User: How can a nanobody grip a surface where greasy side chains lie among acidic groups and exposed backbone? That is the problem at this site on DsrH, a protein from Vibrio.

The target sequence: MLHIVKHLEKLPLLSAYLLDGDVVLLTENAVYAAAVHSPYQASINDQNLWLVLYEDLHARGWLEKCDPRISVVTMSDFVDLTVTHDKSITW

The starting nanobody: QVQLVESGGGVVQPGRSLRLSCAASGFTYRIAVEGWYRQAPGKQRELVASIYSSNGGANYADSVKGRFTISRDNSKNTMYLQMNSLKPEDTAVYYCAKKAIGPGGELYDYWGQGTQVTVSS

Here is the predicted structure of the unmutated complex.
Amino acid sequence: MLHIVKHLEKLPLLSAYLLDGDVVLLTENAVYAAAVHSPYQASINDQNLWLVLYEDLHARGWLEKCDPRISVVTMSDFVDLTVTHDKSITW
Amino acid sequence: QVQLVESGGGVVQPGRSLRLSCAASGFTYRIAVEGWYRQAPGKQRELVASIYSSNGGANYADSVKGRFTISRDNSKNTMYLQMNSLKPEDTAVYYCAKKAIGPGGELYDYWGQGTQVTVSS
């Protein structure tokens, strides 16, 4: 399942519902969770694939010091993800 | 089945360079995150560098930024880790791994068997 996260504060709730193999895409203000010293860093795990949208990072000046476990993807990659997944949830 | 095979490890002096290769064979999916992990004796496995297959974007652990470079050759289906200015602290078994997204969004994890890198005087 694809989880599209717009709201940073939803991450603790999201973490309780993640299944192994789910993909998480951080967008909008939720991209701040990708920072190395983010208070949400403990939510990042290796059972899931964690992604962050470049366009939203760039718009906020937050391109550097991202957690290396979180891959930066483009809007084109976002479209590919939505087409590939049968189901998605927006937070 | 997808197989990942690492090569290029060895014993080198501090300050020298090594280039690791990870050759993938078998069927695989276009959307993937590929990475290098390392595990030193008595330590947990840690991510060293990752690359997103479709856009080539790379991430690095702070301990290797500016010294290591991850890259990919799509024509050879091979990922590389160029390791420059090696330090004794880089001594570990290095593993390549791939998280691939298949039809319907199913996530597949593939791991290589590891290659030893030893940095010592």
């Amino acid at each position: 399942m694809l989880h599209i996260v717009k709201h940073l504060e939803k991450l603790p709730l999201l973490s309780a519902y993640l299944l192994d193999g789910d993909v998480v895409l951080l967008t909008e203000n939720a991209v701040y969770a990708a920072a190395v010293h983010s208070p949400y860093q403990a939510s990042i795990n290796d059972q899931n694939l964690w992604l962050v949208l470049y366009e939203d990072l760039h718009a906020r000046g937050w391109l550097e010091k991202c957690d290396p476990r979180i891959s930066v993807v483009t809007m084109s990659d976002f479209v590919d993800l939505t087409v590939t997944h049968d189901k998605s949830i927006t937070w | 089945q997808v197989q990942l095979v690492e090569s290029g490890g060895g014993v080198v002096q501090p300050g020298r360079s090594l280039r690791l290769s990870c050759a993938a064979s078998g069927f695989t999916y276009r959307i993937a995150v590929e990475g290098w992990y390392r595990q030193a004796p008595g330590k947990q496995r840690e991510l060293v560098a990752s690359i997103y297959s479709s856009n080539g974007g790379a991430n690095y652990a702070d301990s290797v930024k500016g010294r290591f470079t991850i890259s990919r050759d799509n024509s050879k289906n091979t990922m590389y880790l160029q390791m420059n200015s090696l330090k004794p602290e880089d001594t570990a078994v290095y593993y390549c791994a791939k998280k691939a997204i298949g039809p319907g969004g199913e996530l597949y994890d593939y791991w290589g068997q590891g290659t030893q890198v030893t940095v010592s005087s």

Reply: It has to cover the hydrophobic parts while giving partners to the polar groups it shields from water. At the start, its CDR2 loop lies against target Leu51, Val73 and Asp77 and hydrogen-bonds to nearby backbone. CDR1 reaches target Asp80, while CDR3 covers Val23, Leu49 and His85. Numbering is sequential along each chain, without an antibody scheme. Every structure here, and every gain, loss or lack of effect, is computed rather than measured.

User: What does I101L do in the first round?

Reply: It is predicted to bind worse, so the starting design remains the current lead. In CDR3, Ile101 rests against target Val23, Leu49 and His85. With leucine, the nanobody sits differently, and this residue meets target Tyr54 and Val72 instead. Both side chains are hydrophobic, which suggests that the original patch prefers isoleucine's shape.

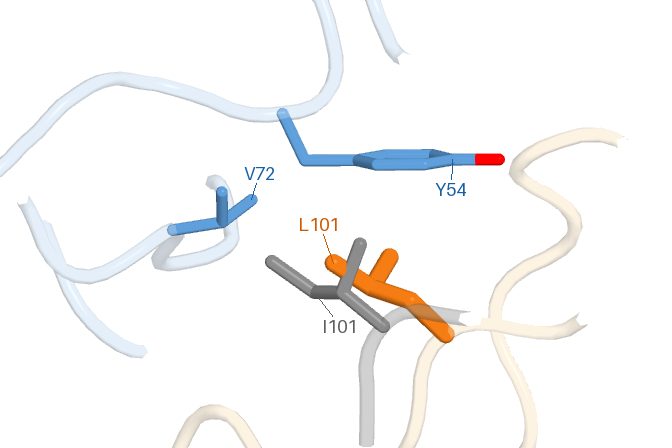
I101L near target Tyr54 and Val72, with the old binder overlaid on the new pose, the old side chain gray, the new one orange and target residues blue. Throughout, dashed lines are the polar contacts of just the one model drawn; only those that persist from model to model count as bonds in the text.

User: What about N55D with N59H?

Reply: Computed binding goes down sharply, and the pair is dropped. In CDR2, Asn55 hydrogen-bonds to target Asp77 and the Val72 backbone, while Asn59 touches target Pro68 and bonds to the Ile70 backbone. The variant has no reliable placement. A new negative charge beside Asp77 is a plausible cause, but the two swaps cannot be separated.

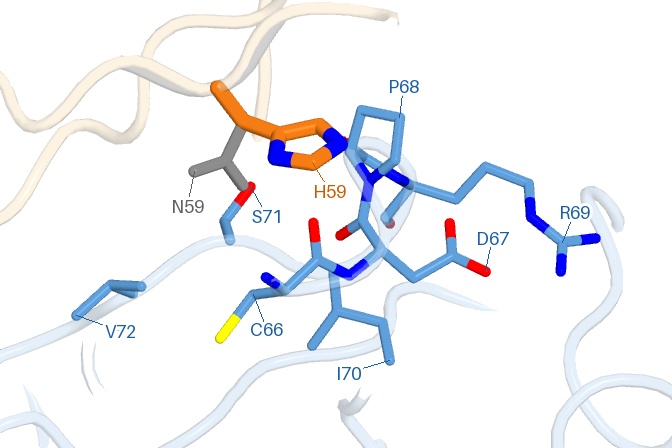
N59H overlaid on the earlier pose, beside target residues Cys66 to Val72.

User: And G105A?

Reply: It is predicted to be tolerated, with no gain to carry forward. The backbone of Gly105 in CDR3 hydrogen-bonds to target Thr84 and His85. Ala105, in a different binding arrangement, bonds through its backbone to target Tyr54 and His58 and touches Leu63. Similar outcomes can therefore hide different interfaces.

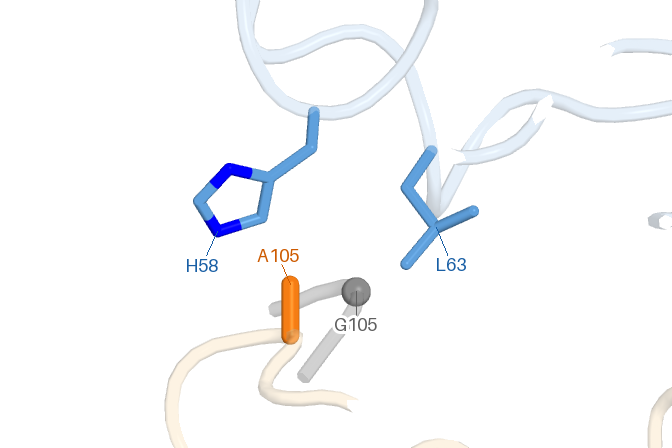
G105A near target His58 and Leu63, with the old binder overlaid on the new pose.

User: How does K99N fare?

Reply: This swap is predicted to be severely damaging, so Lys99 stays. That CDR3 lysine donates a hydrogen bond to the backbone of target Asp46, whereas the asparagine variant cannot be placed with confidence. Asparagine is shorter and uncharged, so reach, positive charge or both may matter.

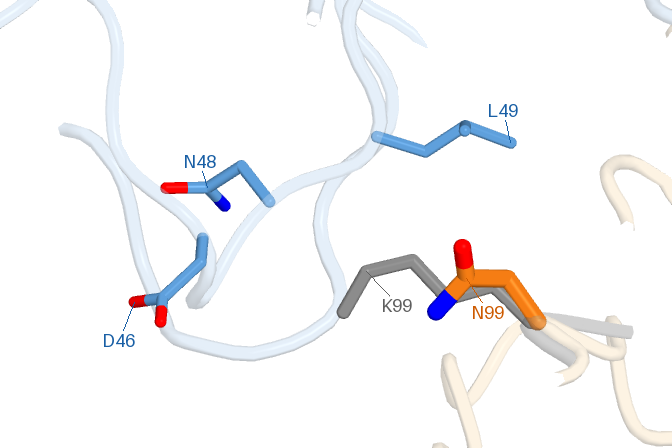
K99N overlaid on the earlier pose, near target Asp46, Asn48 and Leu49.

User: What happens with Y52W?

Reply: The modelled interface improves, and this variant becomes the current lead. Tyr52 in CDR2 lies against target Leu51, Val73 and Asp77. Tryptophan keeps these, adds Leu49 and Ser71, and hydrogen-bonds to Asp77. Its broad ring and NH donor seem to suit a hydrophobic patch with an acidic rim. Binder Asn59 also gains a bond to the target Pro68 backbone, although CDR1 loses its contacts with target Asp80 and Leu49.

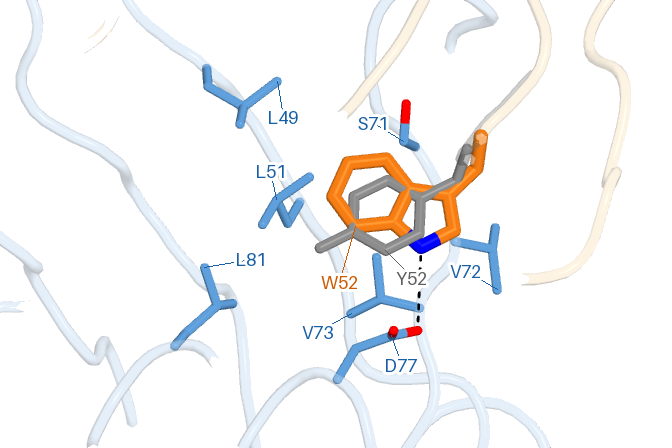
Y52W among target Leu49, Leu51, Ser71, Val73 and Asp77.

User: What if A32S and D109T are added?

Reply: Computed binding holds about level, and neither is kept. Ala32 in CDR1 only grazes target Leu49, as Asp109 in CDR3 does target Asp46, and their replacements make no lasting contact. Elsewhere, CDR1 regains target Asp80 while binder Trp52 loses target Ser71, among shifts that may cancel out.

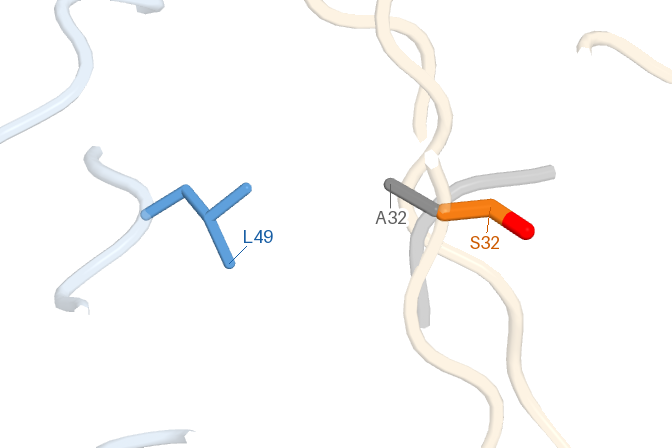
A32S near target Leu49.

User: What does I31L do?

Reply: It is predicted to boost binding and joins Y52W in the current lead. Ile31 in CDR1 has no stable contact in the Trp52 design, whereas leucine lies against target Asp77 and Asp80. Neighbouring binder Arg30 now forms salt bridges with both. Moving the side chain's branch point may help the loop settle against this acidic helix.

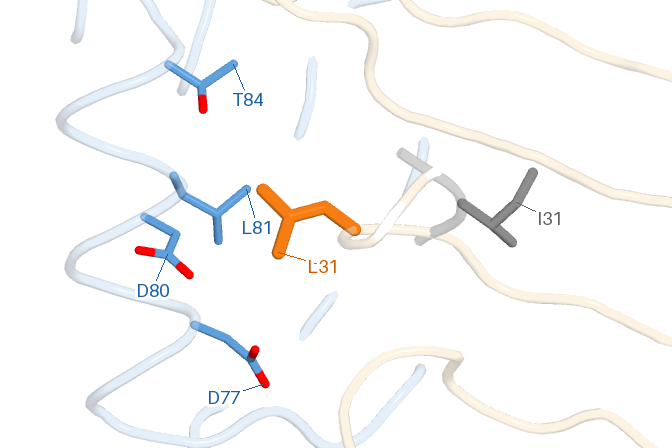
I31L near target Asp77, Asp80, Leu81 and Thr84, with the old binder overlaid on the new pose.

User: And T28I, in the same loop?

Reply: The modelled interface is essentially unchanged, so Thr28 stays. Neither residue makes sustained contact with the target, so the added hydrophobic surface apparently has nothing to cover.

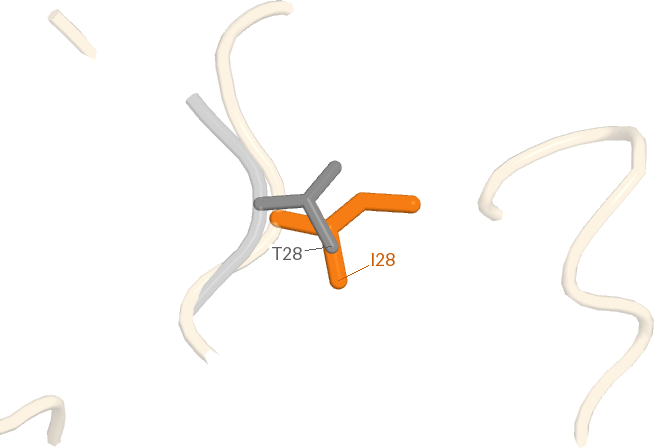
T28I, with no target residue close enough to draw.

User: How does the round with L107Y go?

Reply: The variant is predicted to bind worse and is set aside. Leu107 in CDR3 fits against target Gly21, Asn48 and Leu49, but tyrosine keeps only Gly21. Binder Trp52 and Lys99 also lose target Leu49, although binder Val33 picks it up. The flat ring probably fits this spot less well than a branched aliphatic chain.

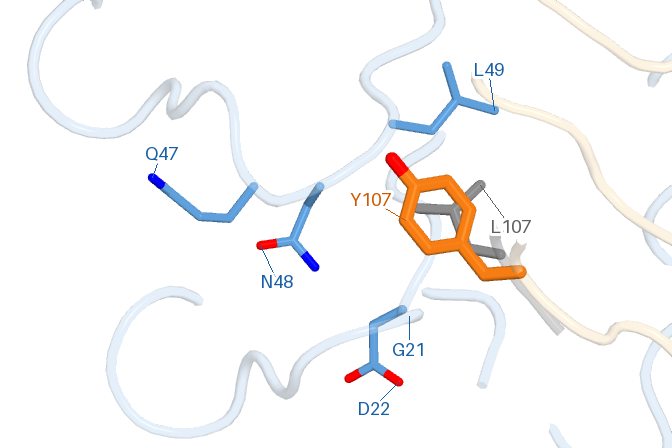
L107Y near target Gly21, Asn48 and Leu49.

User: What about G102E?

Reply: It is predicted to be tolerated, leaving the current lead as it is. Glycine and glutamate alike only brush target Thr84, so this CDR3 position seems to have room for a side chain but no partner for it.

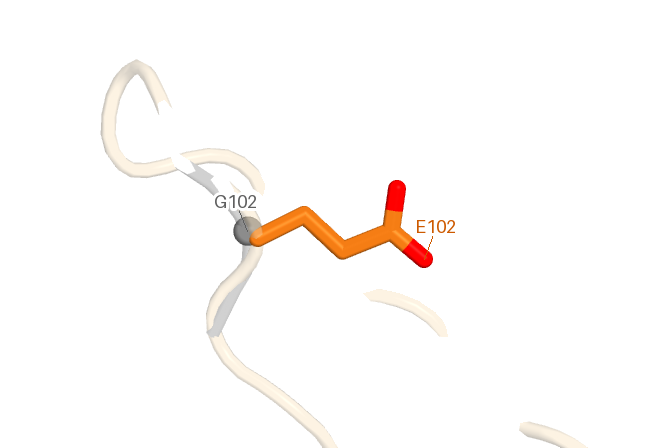
G102E, with no target residue near enough to show.

User: Does K99R change anything?

Reply: Computed binding stays about the same, and lysine is retained. Arginine preserves the bond to the target Asp46 backbone and the contact with Leu49, and adds a bond to the Asn48 backbone. Meanwhile, binder Trp52, Ile101 and Leu107 each lose a contact. Taken with K99N, this suggests that either long, positive side chain serves here.

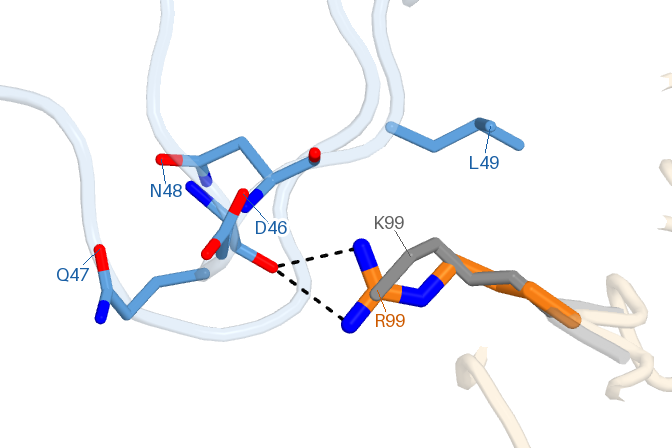
K99R beside target Asp46, Gln47, Asn48 and Leu49.

User: What do S53V and G57Y do together?

Reply: The pair is predicted to be advantageous, and both enter the current lead. Neither CDR2 position has a persistent target contact beforehand. Val53 still has none, but Tyr57 lies against target Tyr54 and Val72. Its ring covering more hydrophobic surface is a plausible explanation, though neither swap appears alone, so the credit belongs to the pair.

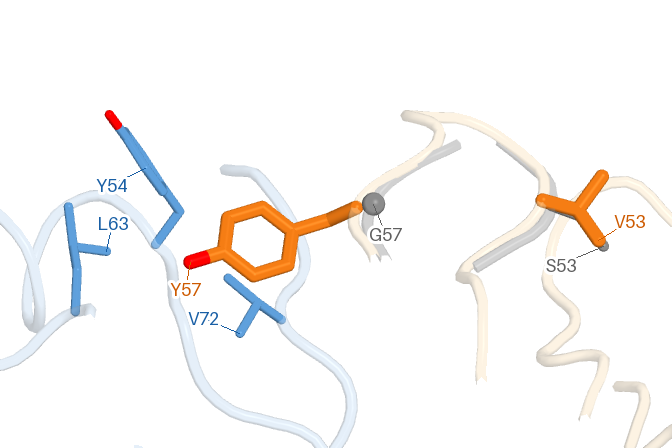
G57Y and S53V, with target Tyr54, Leu63 and Val72.

User: What about reversing a charge with E106K?

Reply: The predicted effect is neutral, and Glu106 stays. Neither side chain at this CDR3 position steadily engages the target. Adjacent binder Gly105 gains a backbone bond to target Thr84, without evident benefit.

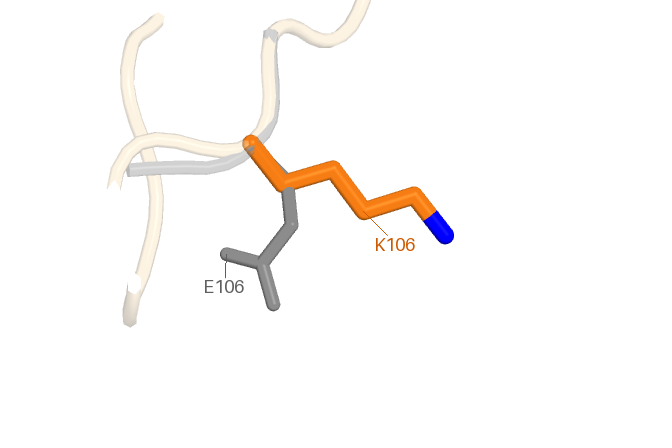
E106K, with no target residue within drawing range.

User: And L31F with G105A?

Reply: The modelled interface deteriorates greatly, so both are dropped. Binder Leu31 touches target Asp77 and Asp80, while phenylalanine keeps only Asp80. Binder Ala105 touches target His85 but lacks glycine's backbone hydrogen bond to it. The earlier neutral result for G105A might point to the bulky ring, but it involves another background and pose, so either swap could contribute.

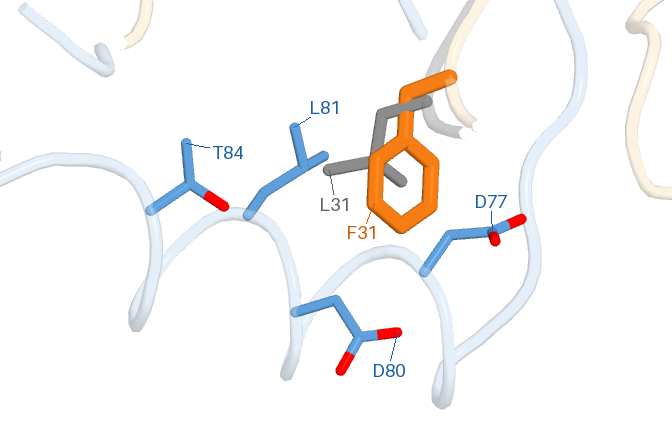
L31F near target Asp77, Asp80, Leu81 and Thr84.

User: How do S54N and G105R fare?

Reply: Together they are predicted to diminish binding substantially, and neither is kept. Ser54 in CDR2 hydrogen-bonds to target Asp77, which asparagine scarcely touches. Binder Arg105 lies against target Asp86, and the backbone bond to His85 is gone. Both positions may need small residues to make their bonds, but their shares of the loss are unknown.

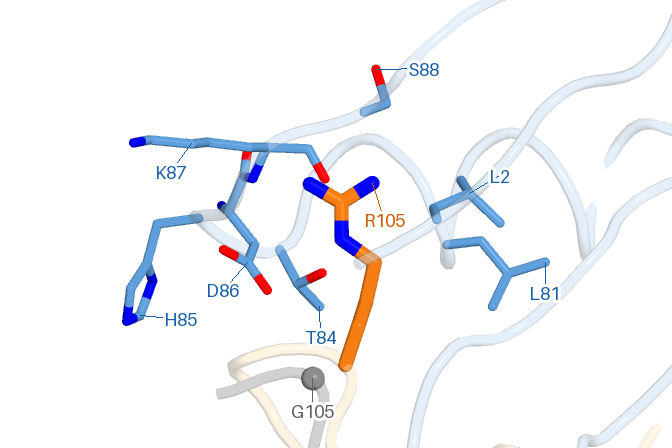
G105R near target Thr84, His85, Asp86 and Lys87.

User: What happens with L107G?

Reply: Computed binding goes down, so leucine stays. Its contacts with target Gly21, Asn48 and Leu49 shrink to a glancing touch on Gly21, and binder Lys99 shifts its bond from the target Asp46 backbone to that of Gln47. With tyrosine also unfavourable, this spot appears to prefer leucine's intermediate size and shape.

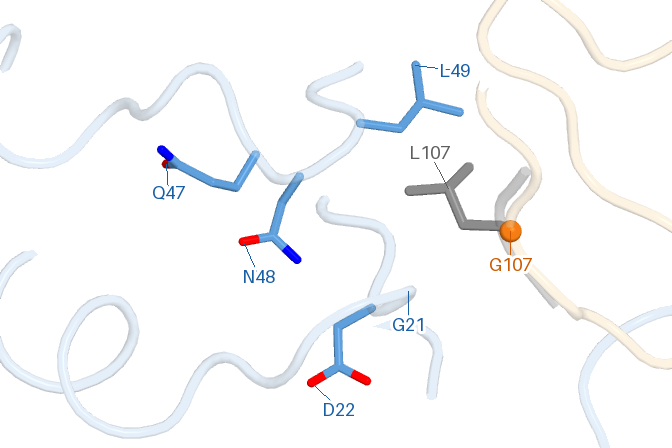
L107G near target Gly21, Asn48 and Leu49.

User: And S54D?

Reply: It is predicted to bind far worse and is discarded. Binder Ser54 hydrogen-bonds to target Asp77, whereas aspartate puts a negative charge next to that carboxylate. Repulsion in place of a hydrogen bond probably explains the loss, despite a new bond from binder Asn59 to the target Cys66 backbone.

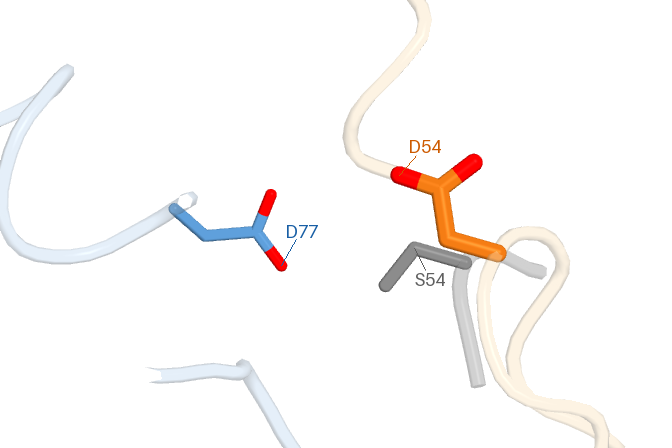
S54D beside target Asp77, with the old binder overlaid on the new pose.

User: What does D109Y do?

Reply: It is predicted to bind about equally well and is not carried forward. Binder Asp109 hardly meets target Asp46, while tyrosine hydrogen-bonds to the target Gln47 backbone. Binder Lys99 also gains a bond to the target Asn48 backbone. The contacts do not explain why these additions bring no benefit.

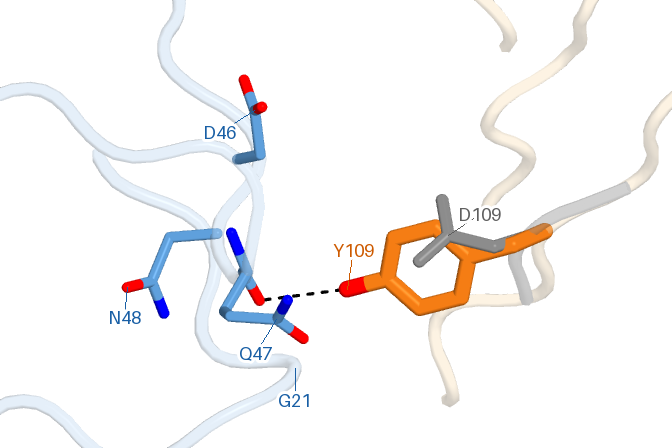
D109Y near target Gly21, Asp46, Gln47 and Asn48.

User: Which design comes out best overall?

Reply: The one carrying I31L, Y52W, S53V and G57Y. It is predicted to bind far better than the start, with a confidently modelled interface.

Its sequence: QVQLVESGGGVVQPGRSLRLSCAASGFTYRLAVEGWYRQAPGKQRELVASIWVSNGYANYADSVKGRFTISRDNSKNTMYLQMNSLKPEDTAVYYCAKKAIGPGGELYDYWGQGTQVTVSS

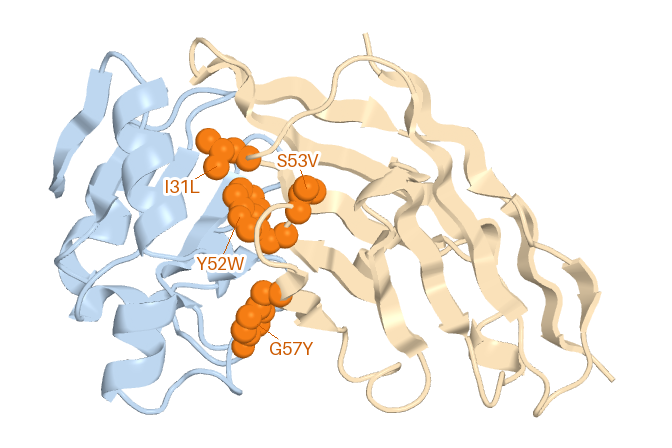
The final complex, with the target pale blue, the binder pale orange and the side chains changed by I31L, Y52W, S53V and G57Y as orange spheres.

User: So what does this target want from a binder?

Reply: The predictions favor aromatic cover from CDR2: Trp52 over target Leu49, Leu51 and Val73, and Tyr57, introduced together with Val53, against target Tyr54 and Val72. Around them, binder Ser50, Asn55 and Asn59 hydrogen-bond to the target backbone, and framework Leu47 rests on target Pro68 and Arg69.

At target Asp77 and Asp80, they favor a small neutral donor in binder Ser54, a positive partner in Arg30 and an aliphatic neighbour in Leu31. In CDR3, they favor a long positive side chain at 99, the branched hydrophobic shapes of Ile101 and Leu107, and probably glycine at 105.

They argue against an acid facing target Asp77, a short neutral residue at binder position 99, and reshaping the side chains at 101 or 107. The swaps at binder positions 28, 32, 102, 106 and 109 make little difference to predicted binding.